# Substitutions in a minibinder against an Rrf2 family regulator

The target is an Rrf2 family transcriptional regulator from candidate division WOR_3 bacterium SM23_60.

Target sequence: MKLMTRSRYAIRALLELAKQPPGEVLSLSIIAKRQRIKPNYLEQILFRLRQANLIKGKKGPGGGFFLARDPKKIRLKDIFDSVGETTAPLQCLLGKADKYCARVTPCPMQECWHELKSELDLFFSKHTLNDMCSRKTTLKKE

Starting binder sequence: GLSPSAEAELRAAQAQFRPAIIPVIVLRLLGLDFEDPEIQAYIQRQADKISDADLREIFFDFVRQ

Predicted complex (target, then binder):
């Protein structure tokens, strides 16, 4: 299972919508092209974002999607929850955990993985879509 | 269980891993191009903070996702 793939694509789609003037829409095809996301996969993600009231759709000619909330009011945690993705980083590590957690009770590495998840959850609860917009701009200028 | 020295080594490795991986996870969420040489150099600098070779391999497995 790829780590945070649904959330990564959801954030990228939401960042595209956040670039638009308030109320202006982007079609699925434009978002998919700009972010290089398979349209069928993006459609599944946009469906979940709409179900969670993070975006709205506009039907008809010139239709598409737009943000349902101010980017300052969309926490990263809200995005993760909307696409049903775990912040648990460790599934892909279980095959290698034997070096760090085998035969030890309680497992010291298991505590480390819980601490990592807690740190990520805290970050995602504190930061918003708007913060990701600003952070991306700052990193590109450096 | 683990000896006191093995516990210290494990704890030190854990302390290196989390600060190294968190900023890379954030860069991935931002949609930055991980094929960019500057991003690759940044990723390598974070990996270099991890002294344990198995944890460095796990770090790169995360990055490839």
């Amino acid at each position: 299972m790829k780590l945070m793939t649904r959330s990564r694509y959801a954030i990228r789609a939401l960042l595209e919508l956040a670039k638009q003037p308030p109320g202006e829409v982007l079609s699925l095809s434009i978002i998919a092209k700009r972010q290089r996301i398979k349209p069928n996969y993006l459609e599944q993600i946009l469906f979940r974002l709409r179900q969670a009231n993070l975006i709205k759709g506009k039907k008809g000619p010139g239709g598409g999607f737009f943000l349902a909330r101010d980017p300052k009011k969309i926490r990263l945690k809200d995005i993760f929850d909307s696409v049903g993705e775990t912040t648990a980083p460790l599934q892909c590590l279980l095959g290698k955990a034997d070096k760090y957690c085998a035969r030890v009770t309680p497992c010291p590495m298991q505590e480390c993985w819980h601490e990592l998840k807690s740190e990520l959850d805290l970050f995602f609860s504190k930061h918003t879509l708007n913060d990701m917009c600003s952070r991306k701009t700052t990193l590109k200028k450096e | 269980g683990l000896s006191p020295s093995a516990e210290a080594e494990l704890r030190a490795a854990q302390a290196q891993f989390r600060p190294a991986i968190i900023p890379v996870i954030v860069l991935r969420l931002l949609g930055l191009d991980f094929e960019d040489p500057e991003i690759q150099a940044y990723i390598q600098r974070q990996a270099d903070k991890i002294s344990d070779a198995d944890l460095r391999e796990i770090f790169f497995d995360f990055v490839r996702q």

All structures and binding effects described here are model predictions, not experimental results.

## Helices 1 and 3 of the binder

The first candidate carried L10M/D52E/F62H. In the starting binder, L10 rested on target P108, D52 hydrogen-bonded to target Y100, and F62 lay against target L3, P89 and L93. The candidate was predicted to bind worse, and the starting design remained the current lead. No reliable binding mode emerged, although a polar histidine may be a poor match for the nonpolar patch around F62.

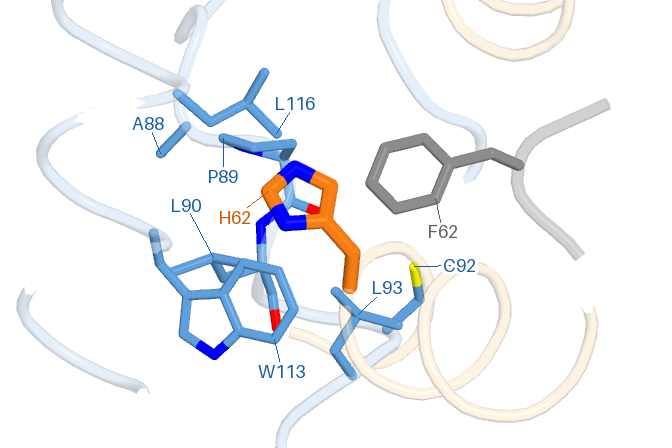
F62H is shown near target P89, L93 and W113, with the variant laid onto the earlier pose, the old side chain gray, the new one orange and target residues blue. The close-ups each come from a single predicted structure, whose polar contacts are dashed; the text counts only contacts that most of the models share.

F17H/R28I/L30I changed helix 1, where F17 touched target W113, R28 sat near the like-charged target R8, and L30 contacted target M132, R135 and K136. Computed binding went down, and the binder could not be placed with confidence. Any relief from removing the charge repulsion may have been outweighed by a polar ring at 17 or by β-branched isoleucines, which suit a helix less well than leucine.

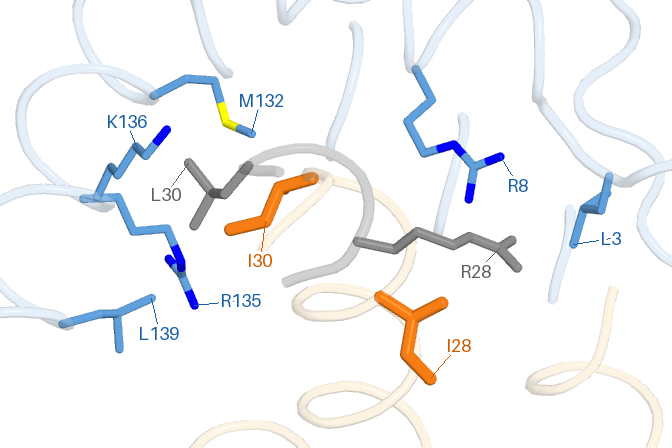
L30I and R28I are shown near target R8, M132, R135 and K136, with the variant laid onto the earlier pose.

I25V/L30W/L55I altered L30 along with I25, which met target L120, and L55, which met target Y100 and M109. These substitutions were predicted to destabilize the complex, again leaving its geometry uncertain. Tryptophan may not fit the space that leucine filled, but the other substitutions could also be responsible.

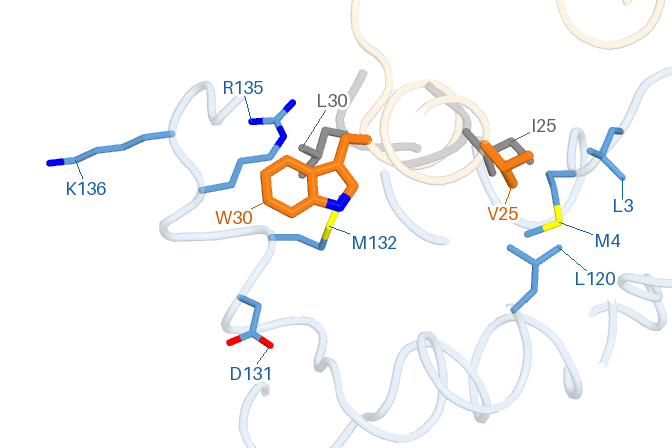
L30W and I25V are shown with target M4, L120, M132, R135 and K136.

## Around target W113 and L139

In P19K/Y42F/I58M, neither P19 in helix 1 nor Y42 in helix 2 had a persistent target contact, and I58 in helix 3 only grazed target L93. The combination was predicted to strengthen binding greatly, and it became the current lead.

F42 now lay against target L139 and E142, and M58 reached target W113. Binder I22, L29 and F62 gained contacts with target L120, M4 and W113, respectively, while a few others lapsed, including the salt bridge from binder R18 to target E115. Added nonpolar packing may explain the gain. K19 made no lasting contact, but replacing a proline could have steadied helix 1 by restoring a backbone hydrogen-bond donor.

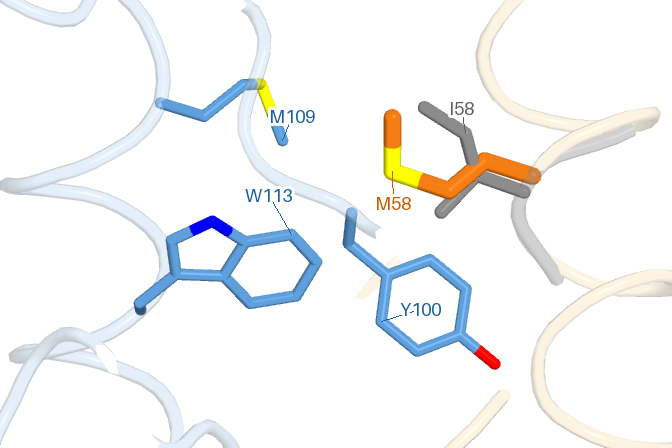
I58M is shown with target Y100, M109 and W113, with the old binder laid onto the new pose.

The next candidate was L27M/Q46D/F62L. In the current lead, L27 touched target L139, Q46 brushed target E142, and F62 nestled among target M1, L90, Y100 and W113. Binding was predicted to weaken. M27 kept its partner, but D46 had none and L62 reached only target L93. The binder also shifted, losing hydrogen bonds from its R45 to the target E142 backbone and from its Q65 to target Y100. Leucine may have been too small to replace the ring.

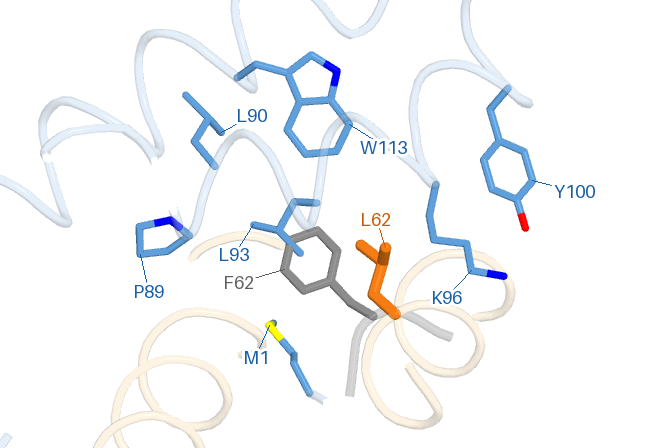
F62L is shown with target M1, L90, L93, Y100 and W113.

E9A/I39V involved E9, which had no regular partner on the target, and I39, which lightly touched target L139. Computed binding stayed about the same, so the current lead was kept. Neither new residue engaged the target, although binder R18 regained its salt bridge to target E115. Both positions probably contributed little.

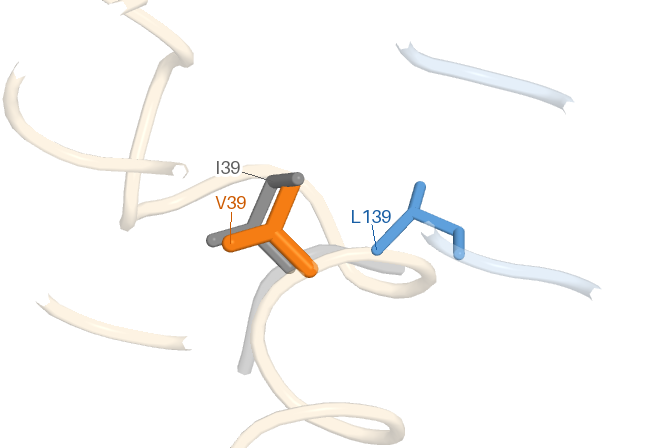
I39V is shown beside target L139.

## The loop after helix 1 and the nonpolar contacts

F17L/L32E replaced the ring lying on target W113 and a loop leucine that only skimmed target L139. The pair was predicted to boost binding and was added to the earlier substitutions to form the current lead.

L17 still contacted target W113, and E32 formed salt bridges with target K136 and K140. Binder R28 no longer sat close to target R8, although binder Q14 lost its hydrogen bond to the target P108 backbone. Putting a negative charge beside these lysines is a plausible source of the gain, but L17 may have contributed too.

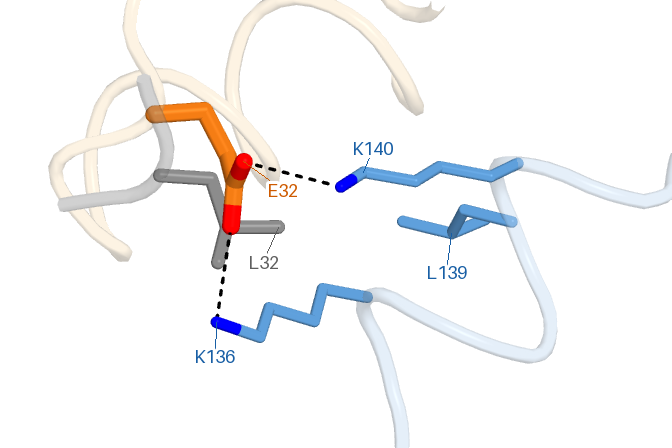
L32E is shown with target K136, L139 and K140.

L27I/L55E changed the leucines resting on target L139 and M109, respectively. The predicted stability of the complex was essentially unchanged, and neither substitution was retained. I27 preserved the contact with L139, whereas E55 kept only a glancing one with M109. Close packing at 55 therefore seemed dispensable in this setting.

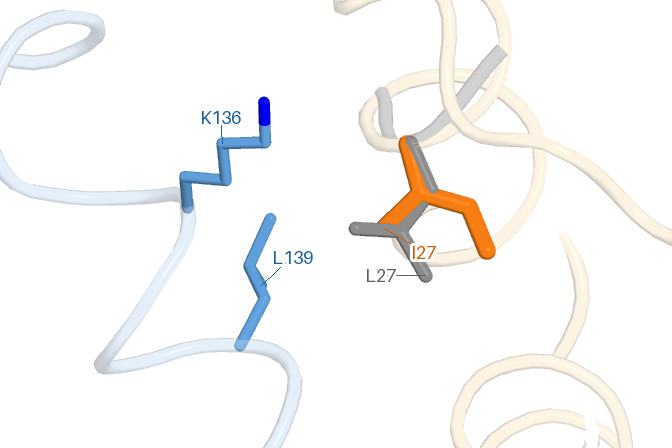
L27I is shown with target K136 and L139.

## The face of helix 1 and its flanks

Before I22F/F62M/Q65L, binder I22 sat on target L116 and L120, F62 only brushed target M1 and P89, and the Q65 backbone hydrogen-bonded to that of target M1. This candidate was predicted to bind worse. Yet F22 extended to target E119 and F123, M62 met target W113, and L65 added a backbone bond to target K2. These contacts do not explain the decline, although binder R28 did return to the vicinity of target R8, where repulsion may have cost something.

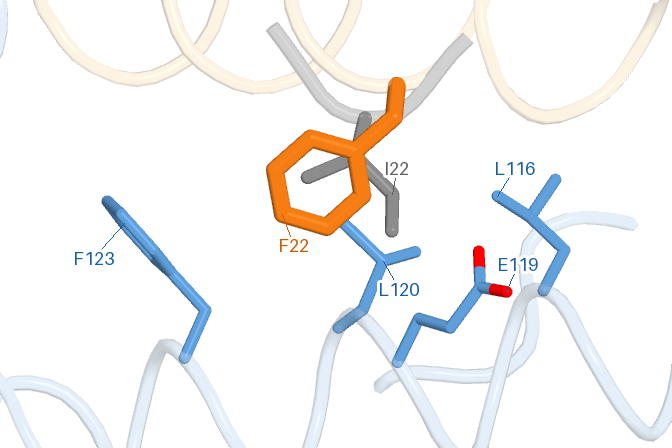
I22F is shown with target L116, E119, L120 and F123.

L17V/P23Q/L55M acted on L17, which lay on target W113, P23, which grazed target L139, and L55, which touched target M109. The set was predicted to diminish binding. Q23 gained a hydrogen bond to target E142 and M55 kept its partner, but V17 lost hold of W113. Valine was probably too short to reach it, and removing this second proline did not make up the difference.

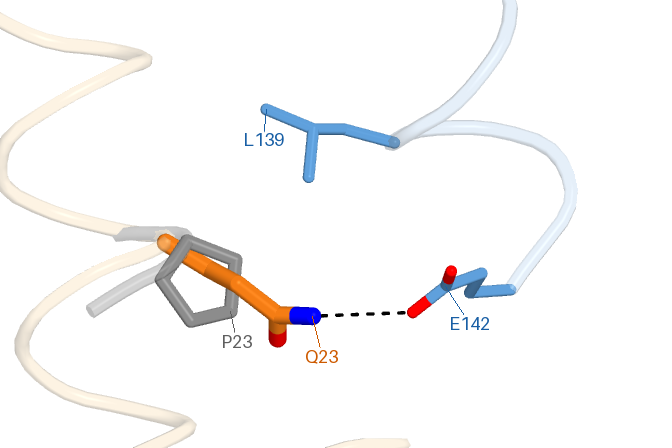
P23Q is shown with target L139 and E142.

With F42Y/M58A, the residues replaced were F42, against target L139, and M58, against target M109 and W113. Computed binding held roughly level, and the current lead stayed in place. Y42 spread across target L139, K140 and E142, while A58 lost contact with the target. The effects may have cancelled, or neither position may have mattered much. If the latter, the earlier large gain may have owed more to P19K.

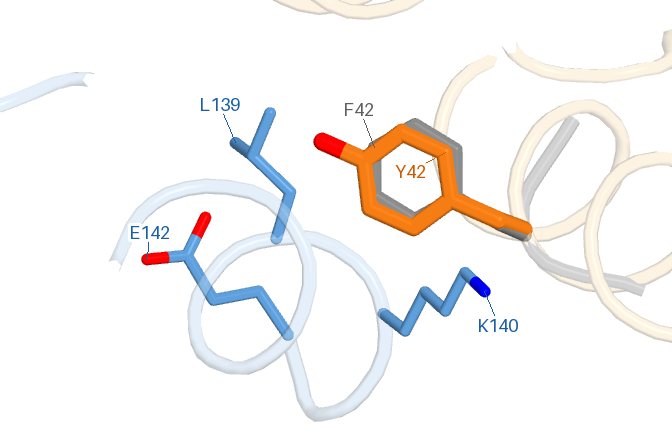
F42Y is shown with target L139, K140 and E142.

Q14E/L17F/F42Y restored the original residues at 17 and 42, which in the current lead touched target W113 and L139, and changed Q14, which lay on target M109 and C112. The result was predicted to destabilize the complex. E14 kept only C112, F17 still met W113, and Y42 broadened its contacts and hydrogen-bonded to the L139 backbone. Since tyrosine had been tolerated in the previous candidate, the likelier causes were a charge on a nonpolar patch at 14 or the return of the ring at 17.

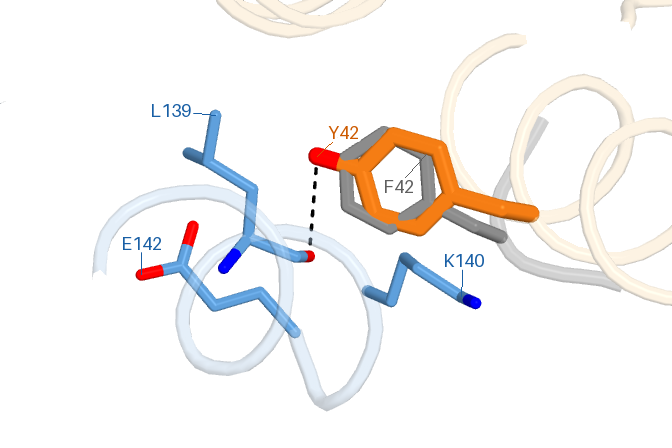
F42Y is shown in this candidate with target L139, K140 and E142.

L17I/R18K/E57D made chemically conservative changes. L17 contacted target W113, R18 lay along target C112 and L116 while forming salt bridges with target E115 and E119, and E57 had no lasting partner. Computed binding went down sharply. I17 still touched W113, K18 kept the salt bridges but packed less against E119, and D57 brushed target R103. Such modest changes in contact do not account for the drop. Isoleucine and aspartate both favor helices less than the residues they replaced, and lysine cannot hydrogen-bond as extensively as arginine.

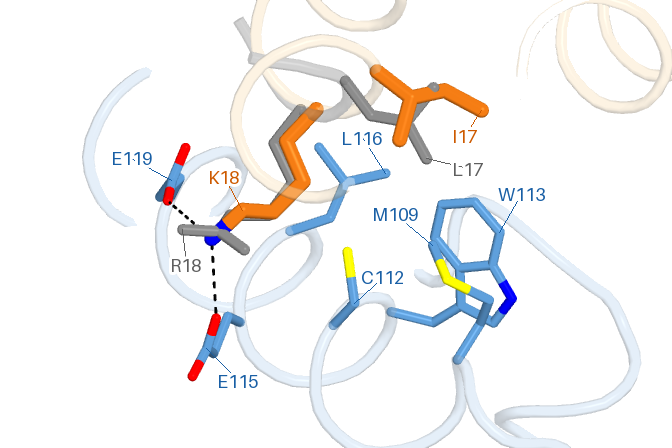
R18K and L17I are shown with target C112, W113, E115, L116 and E119.

## The ends of the interface

L30Y/E57W placed aromatic rings at L30, which sat against target M132 and K136, and at E57, which did not engage the target. The candidate was predicted to bind far worse and had no dependable pose. Isoleucine, tryptophan and tyrosine at 30 had now each accompanied this loss of a defined complex, suggesting a site shaped for leucine, though none was tested alone.

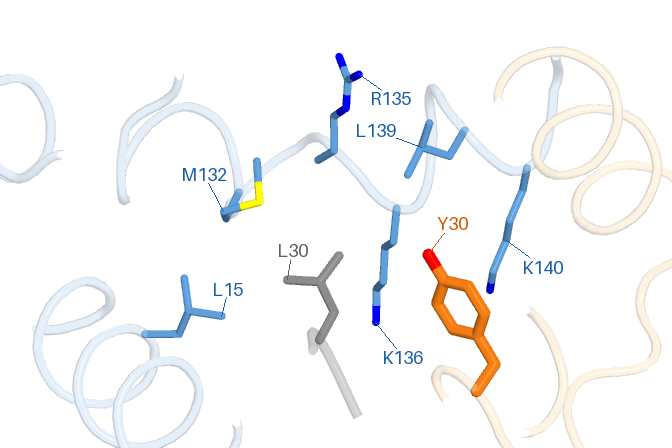
L30Y is shown near target M132, R135, K136 and L139, with the variant laid onto the earlier pose.

I25V/E32M/M58L changed I25, against target M4 and L120, E32, paired with target K136 and K140, and M58, against target M109 and W113. Together they were predicted to weaken binding. V25 kept its partners, and L58 touched target Y100 and W113. M32 still rested on K136 but could not form salt bridges. That loss was the clearest change and supports a role for the negative charge at 32.

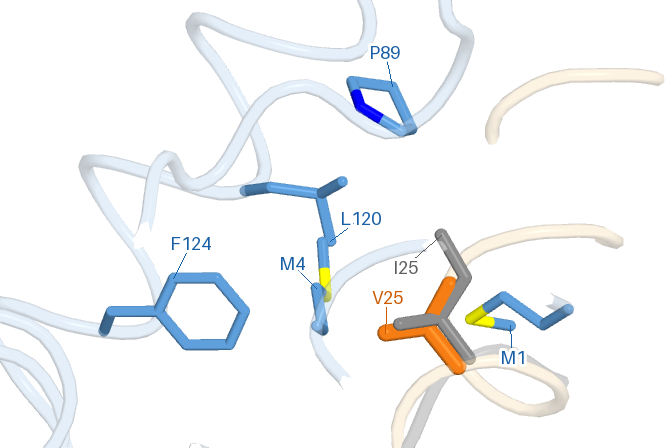
I25V is shown with target M4, L120 and F124.

In E38K/L55F/Q65A, the outgoing E38 lightly touched target K140, L55 met target M109, and Q65 shared a backbone hydrogen bond with target M1. The substitutions were predicted to diminish binding greatly. K38 made no stable contact, F55 stayed on M109, and A65 touched target L93 instead of bonding to M1. Binder L17 and I25 also lost target W113 and M4, respectively. The bulky F55 may have displaced neighboring contacts, and K38 may have been repelled by the target's lysines.

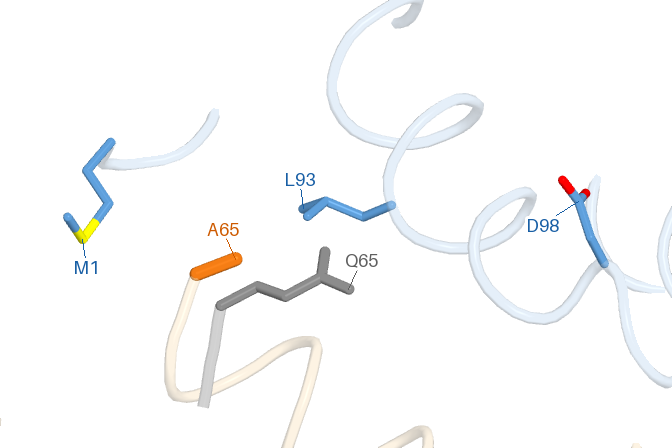
Q65A is shown with target M1, L93 and D98.

## The interface as a whole

The best design carried F17L/P19K/L32E/Y42F/I58M. It had a confidently modelled interface and was predicted to bind far better than the starting binder.

Final binder sequence: GLSPSAEAELRAAQAQLRKAIIPVIVLRLLGEDFEDPEIQAFIQRQADKISDADLREMFFDFVRQ

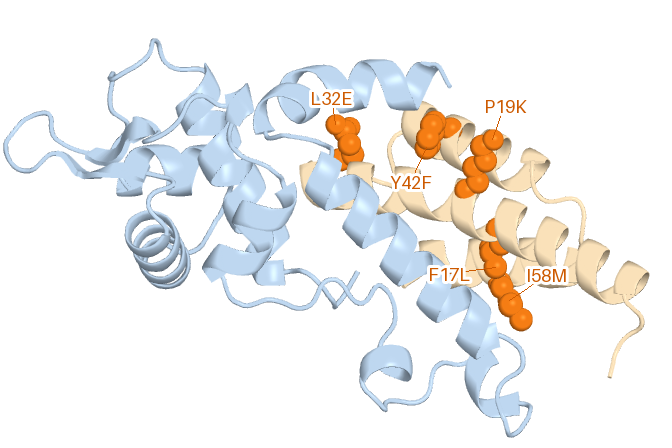
The final complex is shown with the target pale blue, the binder pale orange and the side chains that differ from the start as orange spheres.

The predictions favor a nonpolar face on helix 1. Binder L17 and I21 covered target W113, I22 and I25 met target L120, V26 and L27 met target L139, and L29 reached target M4, I11, F80 and F124. Leucine was preferred at 17 and at 30, which lay against target M132 and K136. Around this face, the predictions favor complementary charges: arginine at binder 18 for target E115 and E119, and glutamate at binder 32 for target K136 and K140.

The other helices added support through an aromatic residue at 42 on target L139, R45 bonded to the target backbone, and L55 and M58 near target M109, although 55 and 58 tolerated some loss of packing. The predictions also favor lysine over proline at 19, and keeping Q14 and F62.

Features to avoid include aromatic or β-branched residues at 30, valine or isoleucine at 17, a bulky ring at 55, and loss of negative charge near the target's C-terminal lysines. Because every candidate combined substitutions, these preferences remain inferences about individual positions.